Reading a nanobody interface with ribonuclease VapC

An arginine on a loop of bacterial ribonuclease VapC marks this binding site, placing a positive charge beside a hydrophobic patch formed by helices. The binder is a nanobody whose three binding loops, CDR1 to CDR3, reach across that patch and the acidic residues nearby. However believable they look, all structures and binding effects here are computed, not measured.

Target sequence: MILIDSDVLLDVALRQEPFFRESATFLLEAERSPEPACIAWHSVSNVYYVARRRDPDADARGFILSLLEWAAISPTSTESVRYAASLPMDDFEDALQVAAAEACGARHIVTRNLRDYERSPIRAIGPQEALGEAH

Starting nanobody: QVQLQESGGGLVQAGGSLRLSCAASGFSFRLNVMGWYRQAPGKEREFVAAITFTGSTKYADSVKGRFTISRDNAKNTVYLQMNSLKPEDTAVYYCAADFLFPSDDFAYWGQGTQVTVSS

Numbering is sequential along each chain, with no antibody scheme. At the start, the binder's D98 forms a salt bridge with that arginine, target R15, and its F99 rests on the hydrophobic patch. Each trial mutates the best design so far and is compared with it.

Trial 1. Q: In CDR1, binder G26 has no stable target contact, while R30 lies against target E31 and forms a salt bridge with it. What does G26S/R30S do?

A: The pair is predicted to improve binding and is kept. S26 makes no lasting contact either, and S30 only brushes target E31 and W70. With a salt bridge gone, the contacts do not explain the gain.

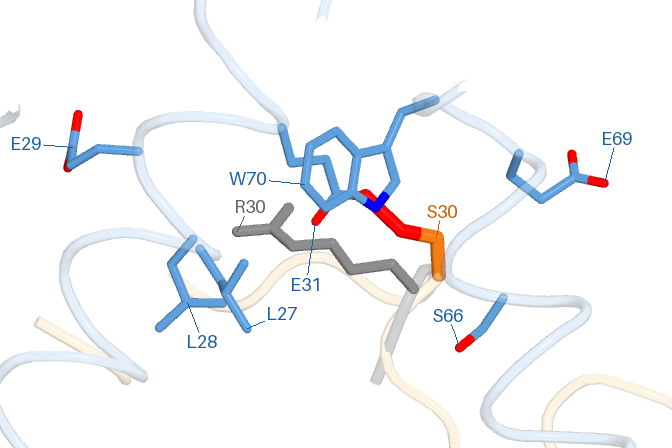
R30S near target E31, S66, E69 and W70, with the old side chain gray, the new one orange and target residues blue. Only one of the repeated predictions is pictured each time, with dashes for its possible hydrogen bonds; only those that persist from model to model count as bonds in the text.

Trial 2. Q: Binder S28 in CDR1 hydrogen-bonds to target E31, and F99 in CDR3 nestles among target V12, F20, A24, L28 and F63. How does S28R/F99G fare?

A: It is far inferior by the score and is dropped. The nanobody can no longer be placed reliably. Glycine probably leaves the hydrophobic patch uncovered, though S28R may contribute.

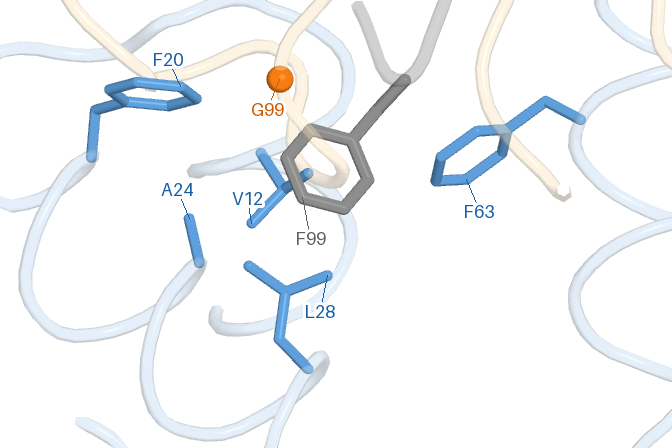
F99G, laid onto the earlier design's pose, with target V12, F20, A24, L28 and F63.

Trial 3. Q: Binder T54 in CDR2 grazes target D59, G62 and L65, while F101 in CDR3 rests on target A58. What follows from T54R/F101L?

A: The mutations are predicted to boost binding, and both carry forward. Binder R54 lies along target D59, R61, G62 and L65, forming a salt bridge with D59. L101 meets L14, R54 and D55 of the target. Charge pairing and a better-fitting aliphatic side chain may both help.

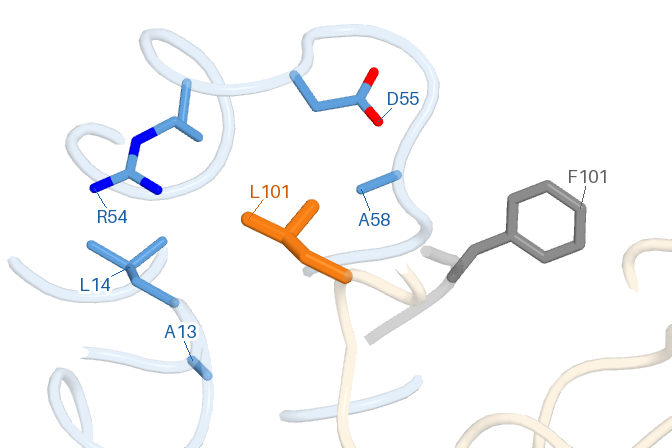
F101L, with the old binder laid onto the new pose, beside target L14, R54, D55 and A58.

Trial 4. Q: Binder R54 now pairs with target D59, and L101 sits against target L14, R54 and D55. What if R54G/L101R moves the positive charge from CDR2 to CDR3?

A: The variant is inferior by the score and is set aside. Binder R101 gains a salt bridge to target D55, but G54 only skims target G62, and binder L100 loses its contact with target D59. The new ion pair apparently cannot repay the lost bridge and packing.

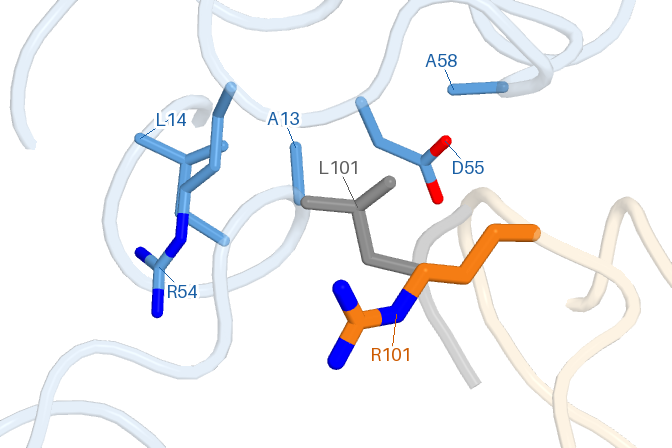
L101R beside target L14, R54, D55 and A58.

Trial 5. Q: Binder F29 in CDR1 touches target E69, and its backbone hydrogen-bonds to target E31 and S66. In CDR3, D98 pairs with target R15, and A107 contacts target F20. What comes of F29W/D98K/A107L?

A: It is predicted to impair binding severely and is discarded. No trustworthy bound arrangement emerges. Lysine may repel target R15, and the two bulkier residues may crowd the interface, but these effects cannot be separated.

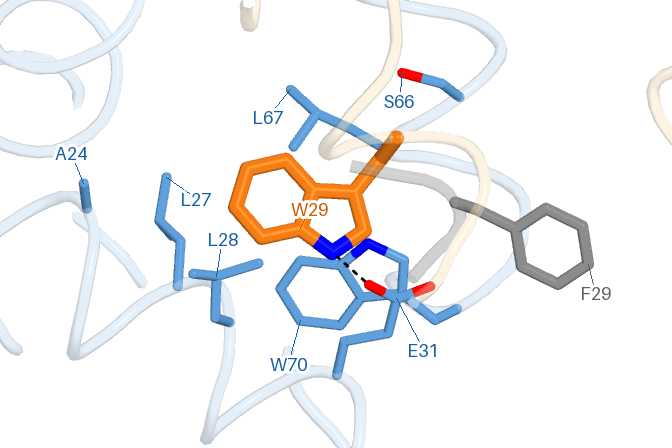
F29W with target L27, E31, S66 and W70.

Trial 6. Q: Binder R54 bridges to target D59, L101 lies by target L14 and D55, and F106 in CDR3 grazes target R15. How does R54H/L101H/F106E compare?

A: By the score it is far inferior, so it is not kept. H54 contacts only target L65, H101 touches and hydrogen-bonds to target D55, and E106 still just grazes target R15. Binder L100 again loses target D59. Histidine, shorter and mostly neutral, probably cannot replace arginine, though the other mutations may also cost something.

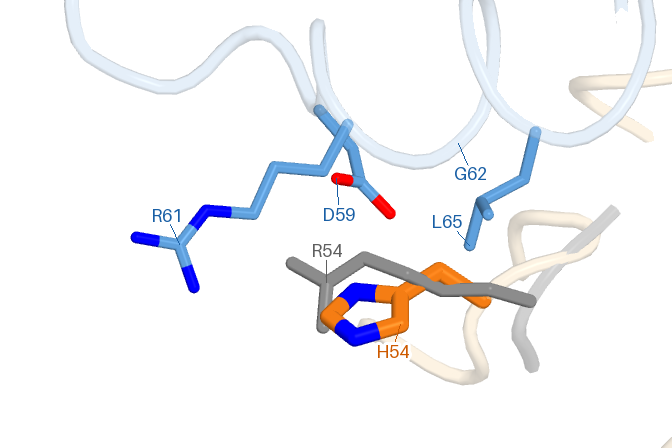
R54H with target D59, R61, G62 and L65.

Trial 7. Q: In the best design so far, binder F27 in CDR1 brushes target E31 and R32, S30 now hydrogen-bonds to target E31 and W70, and F99 covers the hydrophobic patch. What does F27E/S30T/F99N bring?

A: It is predicted to diminish binding sharply and is dropped. Its placement is too uncertain to read contacts. Polar asparagine likely suits the patch poorly, and the added glutamate could repel target E31.

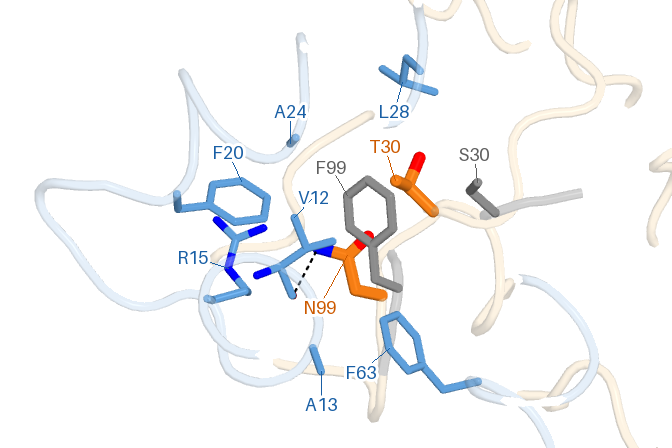
F99N and S30T, with target V12, F20, A24, L28 and F63.

Trial 8. Q: Binder S28 hydrogen-bonds to target E31, and L100 in CDR3 fits against target A13, A58, D59 and F63. What happens with S28G/L100P?

A: The result is far inferior by the score and is left behind, with no dependable model of the complex. Glycine removes a hydroxyl, while proline restricts the backbone and may distort CDR3. Either could be responsible.

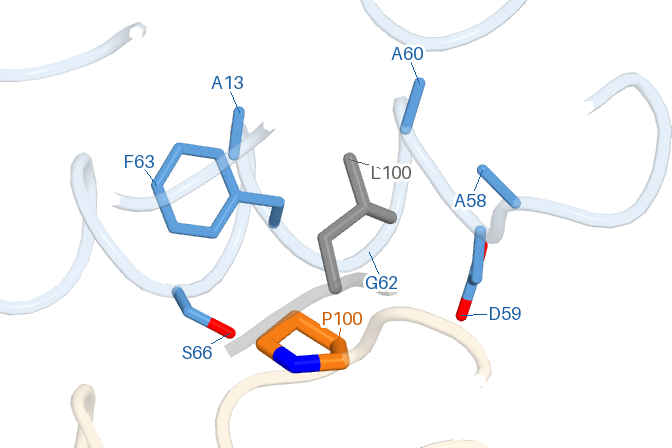
L100P among target A13, A58, D59 and F63.

Trial 9. Q: Binder D98 holds target R15, and neighboring F99 spans the hydrophobic patch. What is the effect of D98Q/F99M?

A: The pair is predicted to impair binding greatly and is rejected. The nanobody shifts, Q98 finds no stable partner, and M99 reaches target F20, A24 and L28 but not V12 or F63. Binder L101 loses target D55, and the backbone of binder D105 loses its hydrogen bond to target R15. The charge and the ring may together hold CDR3 in place.

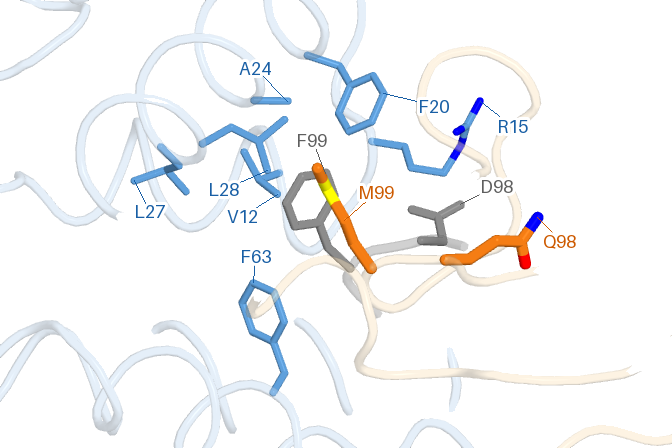
F99M and D98Q with target V12, R15, F20, L28 and F63.

Trial 10. Q: Binder S26 now leans on target R32. F29 touches target E69, with backbone hydrogen bonds to target E31 and S66, and S56 in CDR2 skims target D59. Where does S26D/F29S/S56I lead?

A: It is superior by the score and becomes the best design so far. S29 loses the bond to target S66 but keeps the other contacts and adds a hydrogen bond to target E31. I56 settles against target D59, while D26 only grazes target R32. The extra hydrogen bond and packing plausibly account for the gain.

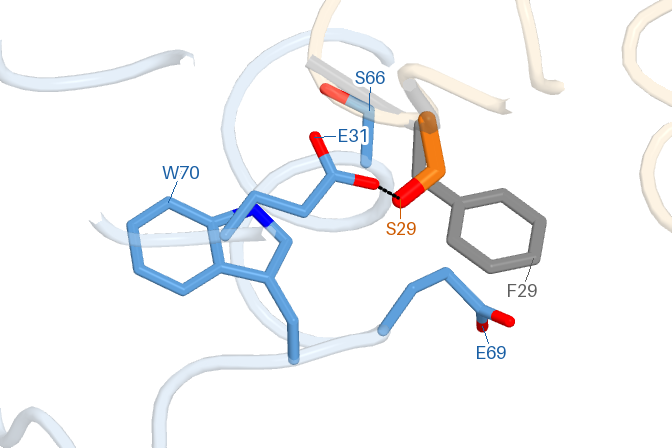
F29S with target E31, S66, E69 and W70.

Trial 11. Q: Binder D26 brushes target R32. In CDR2, T52 touches and hydrogen-bonds to target D59, and F53 lies across target G62, L65, S66 and E69. How does D26E/T52N/F53S perform?

A: It is predicted to diminish binding greatly and is not adopted. E26 gains a salt bridge to target R32, N52 still bonds to target D59, and binder S29 bonds to the backbone of target S66. However, S53 has no lasting contact, and binder N32 loses its hydrogen bonds to the target backbone at D59 and F63. These losses probably outweigh the new polar contacts.

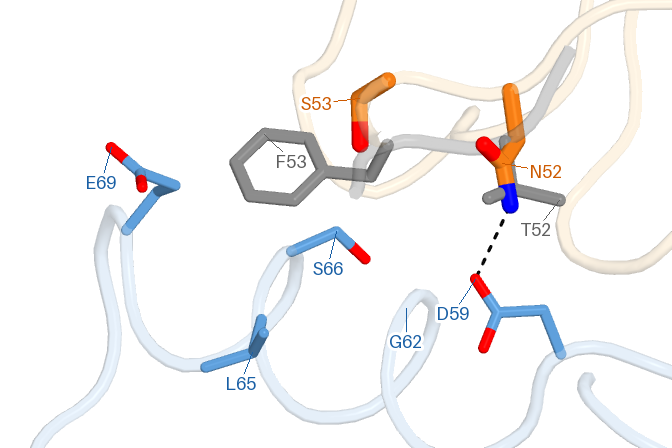
F53S and T52N with target D59, G62, L65, S66 and E69.

Trial 12. Q: With binder T52 bonded to target D59 and F53 lying on the adjoining helix, what does T52H/F53H do?

A: This variant is far inferior by the score and is dropped. H52 touches target D59 without a hydrogen bond, H53 scarcely reaches target E69, and binder N32 loses the same two bonds. A smaller, more polar ring seems a poor substitute for phenylalanine, though T52H may share the blame.

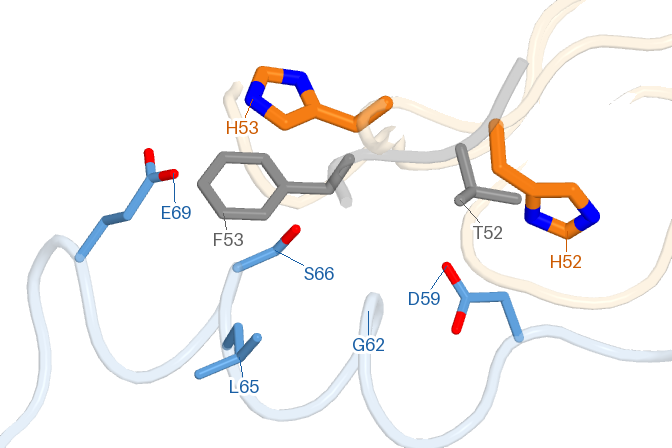
F53H and T52H beside target D59, G62, L65, S66 and E69.

Trial 13. Q: Binder S29 bonds to target E31 and touches target E69, while D98 pairs with target R15. What results from S29G/D98L?

A: The mutations are predicted to impair binding heavily, and neither stays. G29 retains only its backbone bond to target E31, and binder S30 loses side-chain bonds to target E31 and W70. L98 touches target R15 but cannot pair with its charge. Contact alone apparently does not replace these polar interactions.

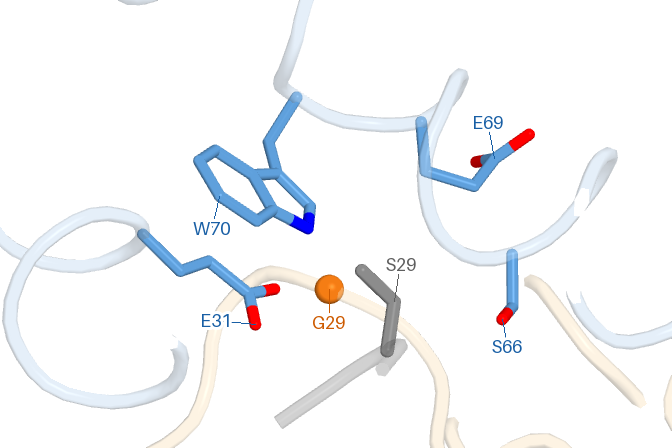
S29G near target E31, S66, E69 and W70.

Trial 14. Q: Binder S30 hydrogen-bonds to target E31 and W70, and F99 occupies the hydrophobic patch. How does S30N/F99I turn out?

A: Far inferior by the score, it is discarded, and its position on the target is uncertain. Branched isoleucine may fail to cover the patch as a flat ring does, or asparagine may upset the CDR1 hydrogen bonds.

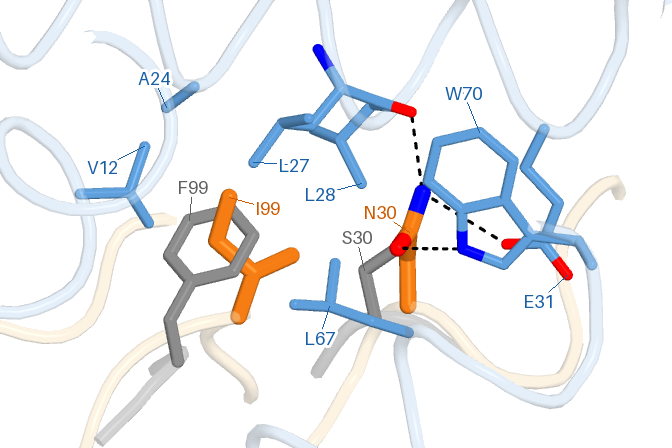
S30N and F99I with target V12, A24, L28, E31 and W70.

Trial 15. Q: Binder D26 skims target R32, and A107 touches target F20. Binder R54 pairs with target D59 but lies near the like-charged target R61. What does D26G/R54L/A107L change?

A: It is predicted to diminish binding steeply and is not kept. G26 and L107 meet the same partners as before. L54 preserves arginine's packing without the salt bridge or the nearby like charge, and binder L100 loses contact with target A60. The bridge may be worth more than relief from repulsion, although R54L is not tested alone.

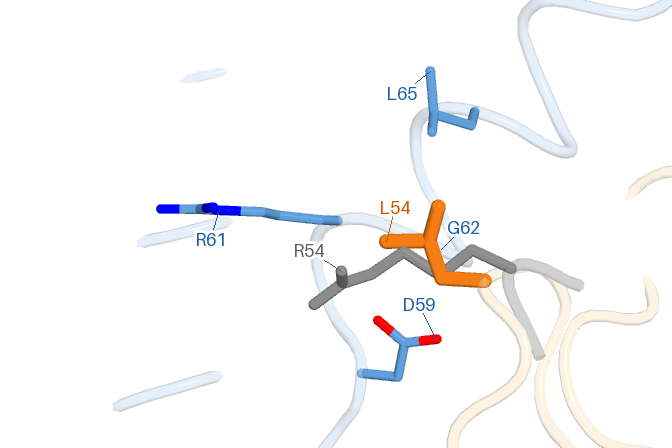
R54L with target D59, R61, G62 and L65.

The best design overall comes from trial 10 and differs from the start by G26D/F29S/R30S/T54R/S56I/F101L. It is far superior to the start by the score, and its interface is predicted with moderate confidence.

Final nanobody: QVQLQESGGGLVQAGGSLRLSCAASDFSSSLNVMGWYRQAPGKEREFVAAITFRGITKYADSVKGRFTISRDNAKNTVYLQMNSLKPEDTAVYYCAADFLLPSDDFAYWGQGTQVTVSS

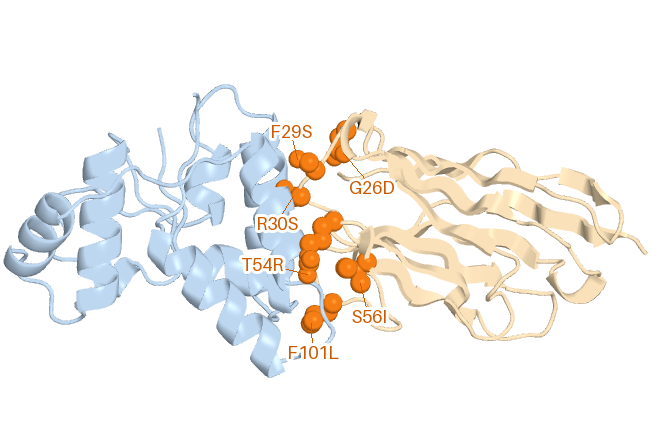
The whole final complex, with the target pale blue, the binder pale orange and side chains that differ from the start as orange spheres.

Because the mutations come in groups, single-position preferences are inferences. The predictions favor a hydrophobic center: binder F99 on the patch around target F20 and F63, leucines at binder positions 100 and 101, and binder F53 on the helix bearing target L65. Around it they favor complementary charges, with binder D98 facing target R15 and binder R54 facing target D59, supported by the binder's N32, T52 and I56. Small hydroxyl side chains at binder positions 28 to 30 suit the edge formed by target E31 and W70.

The predictions disfavor designs that replace either of those phenylalanines, even with another hydrophobic residue at 99, give up either salt bridge, put proline at 100, or trim the serines at 28 or 29 to glycine. A new salt bridge at the rim, to target R32 or D55, is not expected to make up for lost central contacts.